# Shaping a nanobody against a phage-related protein

The target is a phage-related protein from Pseudomonadota bacteria. The site is a largely helical surface, bordered by a loop and the protein's N-terminal segment.

Target sequence: MNEKPIDWRGSSLRDIKNNDIFTPSARKEAGHQLSQVQVGLELDDWKPFDIVGPGTKEIRINLGDGWFRVMYVAKFPEAVYVLHCFKKKTTSTSNHDKEITATRYKALIQERSKK

Starting nanobody: EVQLVESGGGVVQPGGSLRLSCAASGFISDFNIDYWYRQAAGIERELIASINSSGSAAYVDSVKGRFTISRDNSENTMYLQMNSLRAEDTGLYYCAKRDILSDDIEYFFANGEVVWGQGTLVTVSS

The two are predicted to dock like this:
């Protein structure tokens, strides 16, 4: 089966690799779920997040050491785009994290339109 | 050496249900991903579902809501509960397992060795 590559936007790769943001166990789980998305599967536990851009979804990782999120777009044929990786402070996604995701979504759409 | 054996295939009418099992034997690492594939005659084998060692599941659109993948780590067995079966679900169903080889999130899951079962036949006919 063909796997879409991951295109890590902005600092998203650096953030998910940063132990101060993602614990090793959260990163491993995120990698498992991203691999499922790369092969064209839809995760059982996801939430739409269209407010930051149409087709944006969130991987939800809830562990004893925190709540972790990976914002991604998988609807495009060339890649799975990871927009933002963060640890939540509350049950609601902060305005800061929404703004980062939306900014990267807009940049992605602009970049794709030039092709 | 890990070996996988599927069971539970058979003949069923449209709208019916089957439960497939995939028993693993041998050494299994703590971090691994299980898959179900199916293959209809004359078509390439297609991935339909996966579940990781923590229980996170994912599905292709055509089976989502009808099939449920699950696993029992204590029995080293993975299951596929298939409900609301349709004629297009007919095919040879394979389980597969991939062990985690590295912690590098960029490339970790692209290079793992995949172990395959022999397949179990599912026929949905009126």
């Amino acid at each position: 089966m063909n796997e879409k590559p991951i295109d890590w936007r902005g600092s998203s790769l650096r953030d998910i690799k940063n132990n101060d943001i993602f614990t090793p166990s959260a990163r491993k789980e995120a990698g498992h779920q991203l691999s499922q998305v790369q092969v064209g599967l839809e995760l059982d536990d996801w939430k739409p997040f269209d407010i930051v851009g149409p087709g944006t979804k969130e991987i939800r990782i809830n562990l004893g050491d925190g709540w972790f999120r990976v914002m991604y777009v998988a609807k495009f044929p060339e890649a799975v785009y990871v927009l933002h990786c963060f640890k939540k402070k509350t049950t609601s996604t902060s305005n800061h994290d929404k703004e980062i995701t939306a900014t990267r979504y807009k940049a992605l759409i602009q970049e794709r339109s030039k092709k | 050496e890990v070996q996988l054996v599927e069971s539970g295939g058979g003949v069923v009418q449209p709208g019916g249900s089957l439960r497939l099992s995939c028993a693993a034997s041998g050494f299994i690492s703590d971090f691994n991903i299980d898959y179900w594939y199916r293959q209809a005659a004359g078509i390439e084998r297609e991935l339909i579902a996966s579940i990781n060692s923590s229980g996170s599941a994912a599905y292709v659109d055509s089976v989502k809501g009808r099939f449920t993948i699950s696993r029992d780590n204590s029995e080293n067995t993975m299951y596929l509960q298939m409900n609301s079966l349709r004629a297009e679900d007919t095919g040879l169903y394979y389980c597969a397992k991939r062990d985690i080889l590295s912690d590098d999130i960029e490339y970790f899951f692209a290079n793992g060795e995949v172990v395959w079962g022999q397949g179990t036949l599912v026929t949905v006919s009126s």

Numbering runs sequentially along each chain, without an antibody scheme. All structures and outcomes here are computed, and none has been checked by experiment.

At the start, the binder's CDR1 lies against target Lys28 and His32. CDR2 follows the same helix from Glu29 to Gln36 and pairs with the backbone of the next loop, while CDR3 reaches target Trp8, Lys17 and Ser35. Each variant is built on and compared with the working design, the best so far. Changes are always in the binder.

## CDR1, CDR2 and the central helix

Q: What does Ile33→Leu + Tyr59→Trp do to the starting design?

A: Predicted affinity stays about level, so neither change is kept. Leu33 touches target Gln36 instead of His32, and binder Asn52 loses its hydrogen bond to His32. Trp59 repeats the tyrosine's backbone bond to target Glu42 and contact with Asp44, so the bigger ring finds no new partner.

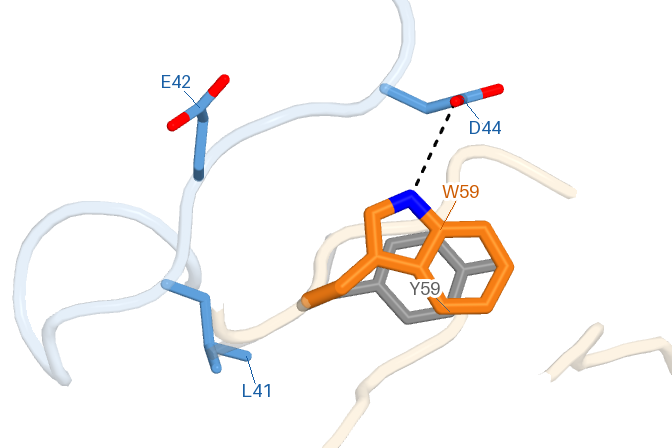
Tyr59→Trp near target Glu42 and Asp44, with the old side chain gray, the new one orange and target residues blue. Each close-up shows one of several predicted models, with close polar atoms joined by dashes; only those that persist from model to model count as bonds in the text.

Q: How does Asn52→Asp fare?

A: It brings a large predicted loss. Asn52 hydrogen-bonds to target Glu29 and His32, whereas the variant cannot be placed reliably. Aspartate probably suffers from putting a negative charge where an amide donates a bond to Glu29.

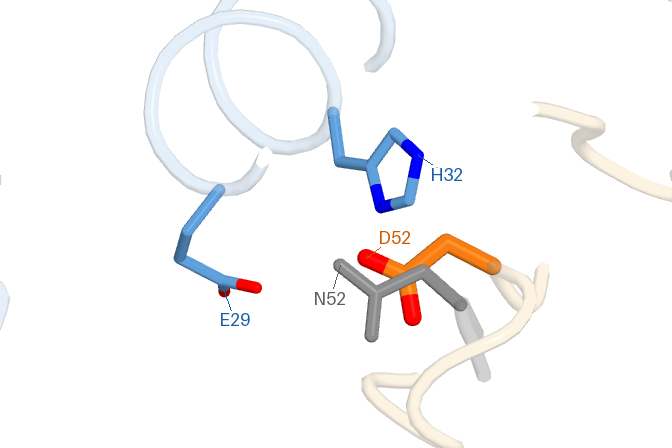
Asn52→Asp beside target Glu29 and His32.

Q: What follows from Phe31→Asn?

A: This is expected to enhance affinity greatly, and it enters the working design. Like the phenylalanine, Asn31 rests against target Lys28, but it adds a hydrogen bond to His32, the likely source of the gain.

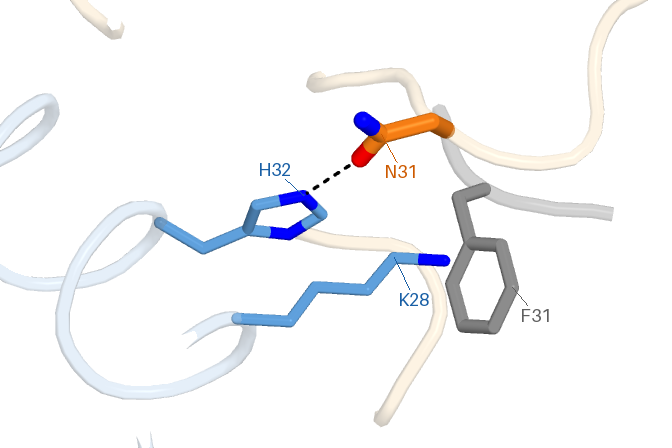
Phe31→Asn beside target Lys28 and His32.

Q: Where does Asn32→Ser + Asn52→Ser lead?

A: The prediction is essentially unchanged, and the working design stands. Binder residue 32 only grazes target His32 in either form. Ser52 keeps the bond to that histidine and drops the one to target Glu29, while binder Ser54 gains a bond to His32, perhaps in compensation.

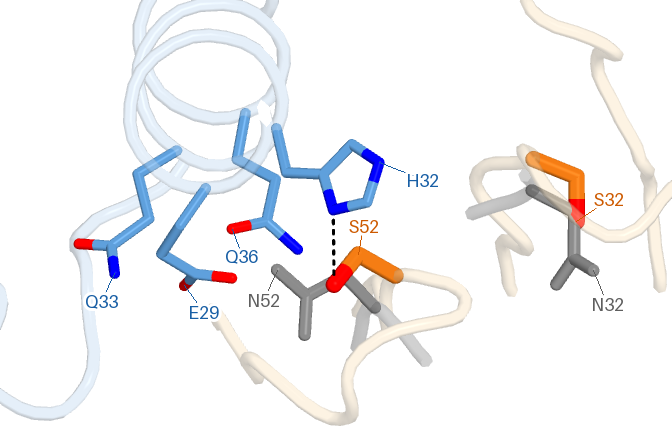
Asn32→Ser + Asn52→Ser with target Glu29, His32 and Gln36.

Q: And Ile33→Met + Asn52→Ser?

A: The pair gives a predicted gain, and both changes carry forward. The flexible Met33 spans target His32 and Gln36, where isoleucine reaches only His32. Binder Ser52 and Ser54 again both bond to the histidine. The previous variant hints that methionine makes the difference, but neither change is tested alone.

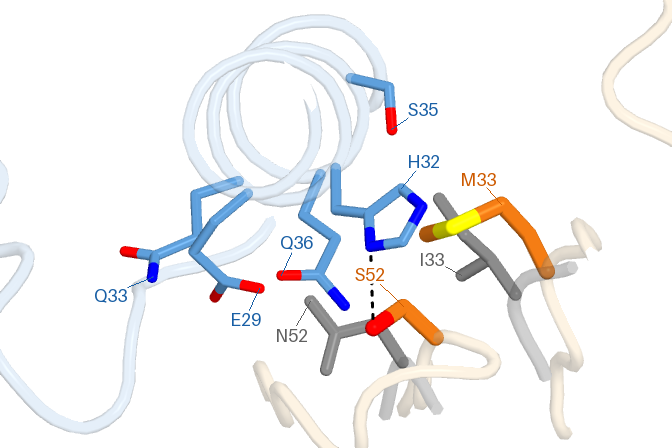
Ile33→Met + Asn52→Ser with target Glu29, His32 and Gln36.

Q: What happens with Asn31→Ile?

A: The change is expected to reduce affinity. Ile31 touches target Lys28 and His32, but its side chain cannot form the asparagine's hydrogen bond. With phenylalanine also trailing, this position seems to reward a polar partner for the histidine.

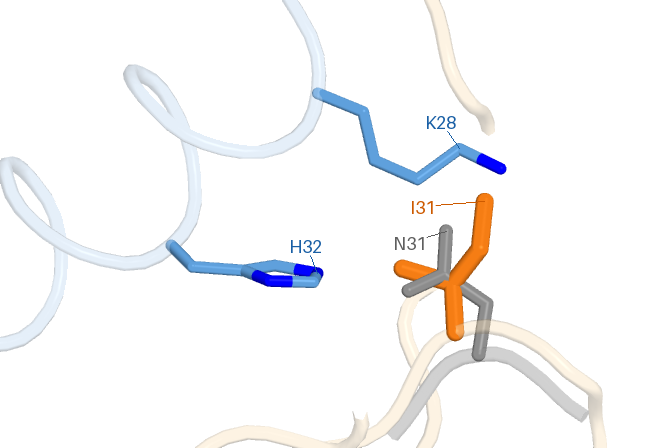
Asn31→Ile beside target Lys28 and His32.

## CDR2 and the acidic loop

Q: How does the design respond to Ser54→Gly + Ser56→Lys?

A: The result is a predicted loss. Lys56 makes a salt bridge with target Asp45, but both serine hydroxyls disappear, along with the bonds from position 56 to target Glu29 and from position 54 to His32. Gly54 bonds to Glu29 through its backbone and neighbouring bonds rearrange, apparently without making up the difference.

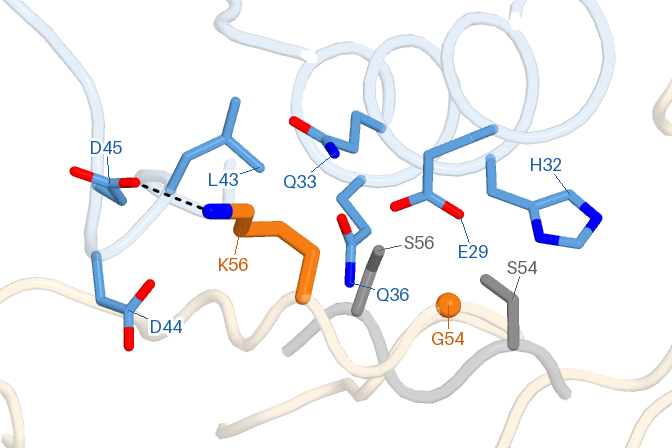
Ser54→Gly + Ser56→Lys among target Glu29, His32 and Asp45.

Q: What about Ser50→Phe + Tyr59→Ile?

A: Together they are expected to reduce affinity sharply. In the working design, Ser50 bonds to target Gln36 and the Tyr59 backbone to Glu42, but the variant has no dependable bound arrangement. A phenyl ring may crowd Gln36, though the two changes cannot be separated.

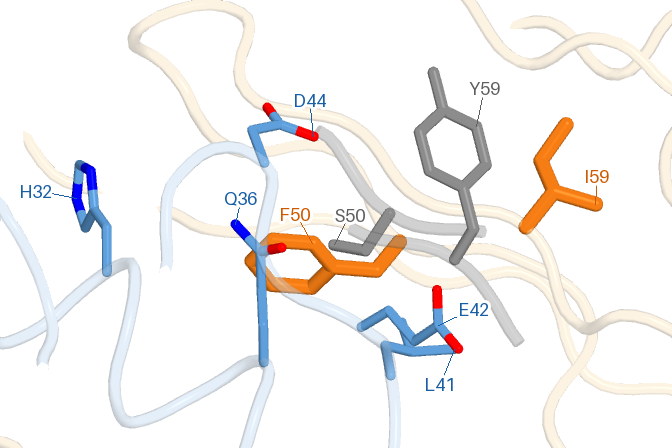
Ser50→Phe + Tyr59→Ile near target Gln36, Glu42 and Asp44.

## CDR3 against the helix

Q: What comes of Phe108→Arg?

A: A predicted gain puts Arg108 into the working design. It preserves the phenylalanine's contact with target Gly31 and adds hydrogen bonds to Ser35 and Gln38. Arginine seems suited here because its long stem can lie along the helix while its tip donates bonds.

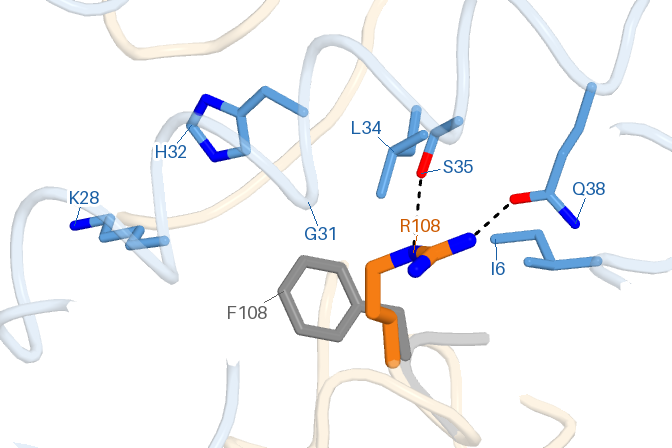
Phe108→Arg with target Gly31, Ser35 and Gln38.

Q: How does Arg108→Trp compare?

A: Tryptophan is expected to reduce affinity, so arginine stays. The ring covers target Lys28, Gly31 and His32 but gives up the bonds to Ser35 and Gln38. Binder Ala57 also loses its backbone bond to target Asp44. Broader contact appears to be a poor substitute for these bonds.

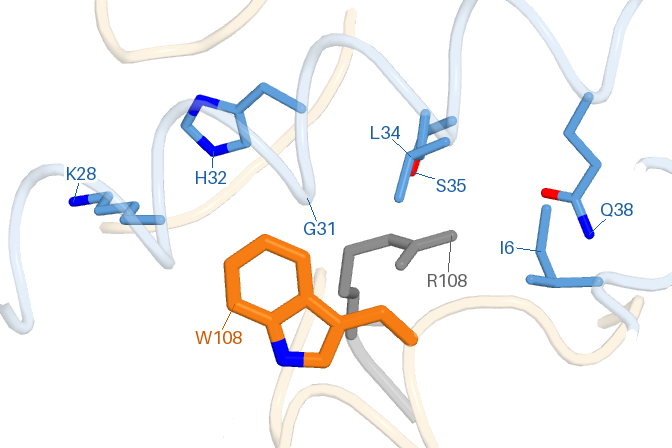
Arg108→Trp with target Lys28, Gly31, His32, Ser35 and Gln38.

## Along the helix from Glu29 to Gln38

Q: What does Ser53→Thr do?

A: It produces a predicted loss. Either residue only brushes target His32, yet with threonine, binder Asn31 and Ser52 both lose their bonds to that histidine. The added methyl may act indirectly, by nudging its neighbours.

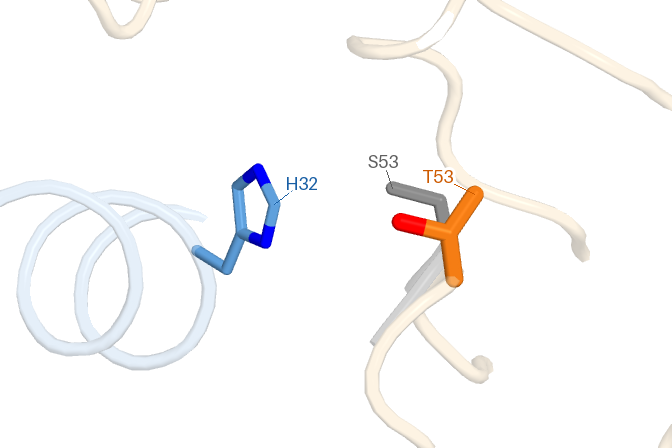
Ser53→Thr beside target His32.

Q: What is the effect of Ser56→Met?

A: The predicted loss is large. Met56 keeps the backbone bond to target Gln36 and leans on Gln33 and Asp45, but forfeits the serine's bond to Glu29. Lysine loses the same bond, which suggests that the small hydroxyl matters more than reach.

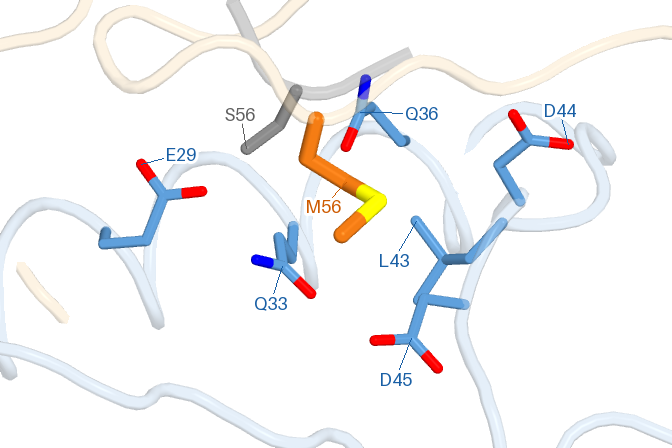
Ser56→Met among target Glu29, Gln33, Gln36 and Asp45.

Q: How does Arg108→Glu turn out?

A: Reversing the charge is expected to reduce affinity. The contacts with target Gly31, Ser35 and Gln38 vanish, and Glu108 finds no lasting partner. Being shorter and unable to donate hydrogen bonds, its side chain probably cannot fill arginine's role.

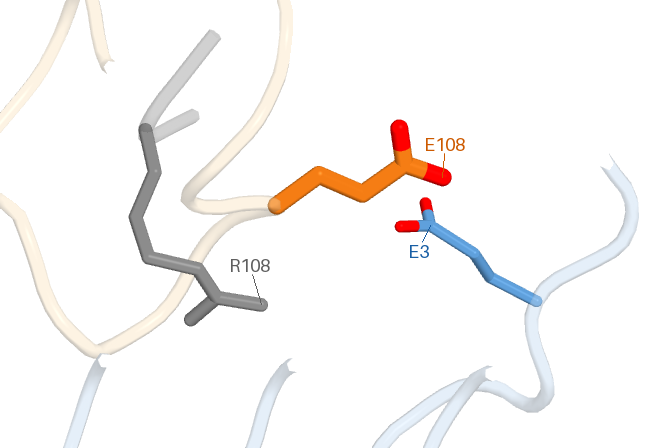
Arg108→Glu with target Glu3, the old binder superimposed on the new pose.

Q: What about Met33→Ile + Arg108→Met?

A: This pair yields a predicted loss. Ile33 retains target His32 but not Gln36, and Met108 retains Gly31 without bonding to Ser35 or Gln38. Each change removes something, so either or both could be responsible.

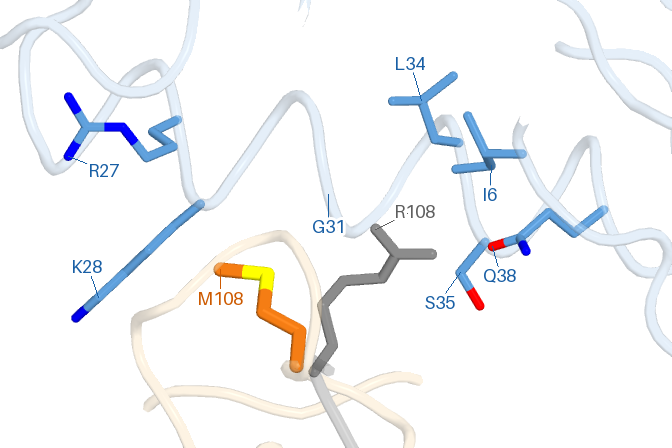
Arg108→Met with target Gly31, Ser35 and Gln38.

Q: Where does Ser53→Asn lead?

A: It is expected to reduce affinity substantially. Asn53 lacks even the serine's faint touch on target His32, and binder Asn31 and Ser52 again lose their bonds to it. Extra bulk seems to disturb this cluster, although the contacts do not explain why asparagine costs more than threonine.

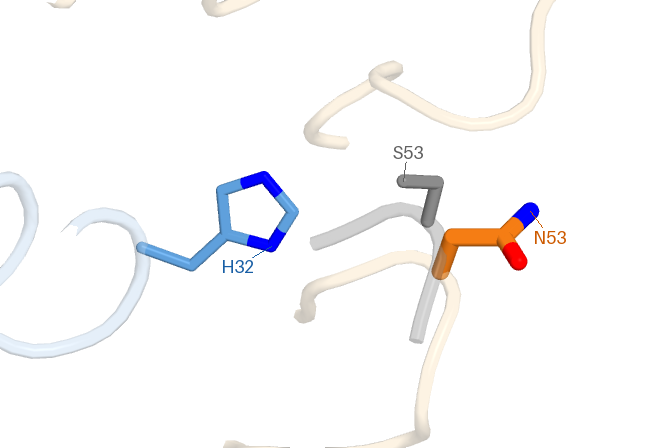
Ser53→Asn beside target His32.

Q: How does Ser52→Thr fare?

A: A loss is predicted, and serine remains. Thr52 still touches target His32 but bonds to Glu29 instead. Binder Ser54 loses its bond to target His32, and Arg108 its bond to target Ser35, so the branched side chain may shift the fit beyond its own position.

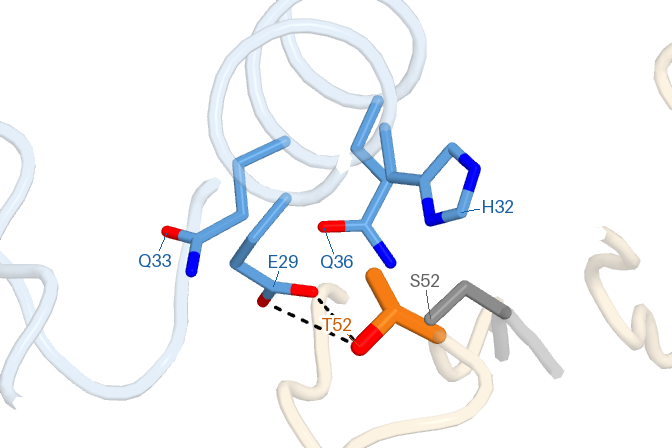
Ser52→Thr beside target Glu29 and His32.

## The whole interface

The best design combines Phe31→Asn + Ile33→Met + Asn52→Ser + Phe108→Arg. It shows a large predicted gain over the start, and its interface is modelled with confidence.

Final nanobody: EVQLVESGGGVVQPGGSLRLSCAASGFISDNNMDYWYRQAAGIERELIASISSSGSAAYVDSVKGRFTISRDNSENTMYLQMNSLRAEDTGLYYCAKRDILSDDIEYRFANGEVVWGQGTLVTVSS

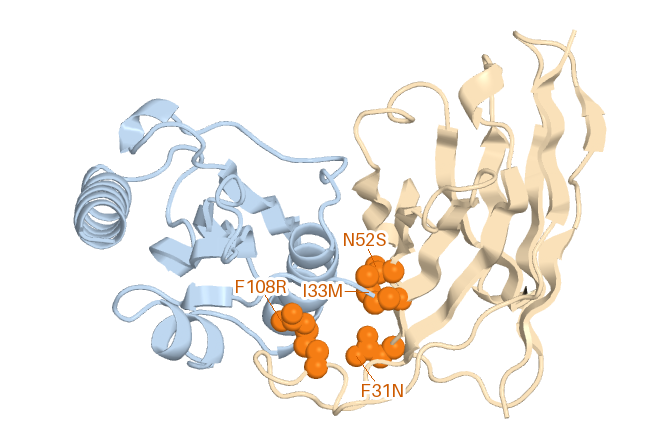
The final complex, with the target pale blue, the binder pale orange and the side chains that differ from the start as orange spheres.

The predictions favor a binder that offers well-placed hydrogen bonds along the target's helix. Target His32 is the hub, served by an amide at binder position 31 and small hydroxyls at 52 and 54. Serines at 54 and 56 meet target Glu29, while Ser50 and a flexible Met33 meet Gln36, though 33, 50 and 54 are varied only in pairs. Position 108 does best with arginine, a long donor that reaches target Ser35 and Gln38.

Around this core, the model retains backbone pairing from binder positions 57 and 59 to the target's acidic loop. It also keeps nonpolar contacts from binder Leu47 and Ile105 and salt bridges from Lys64, Arg98 and Glu106, five positions that no variant probes.

The predictions disfavor negative charge at 52 or 108, side chains larger than serine at 53, and branching at 52. They also argue against trading the hydrogen-bonding groups at 31, 56 or 108 for hydrophobic bulk, even where that bulk touches more of the target.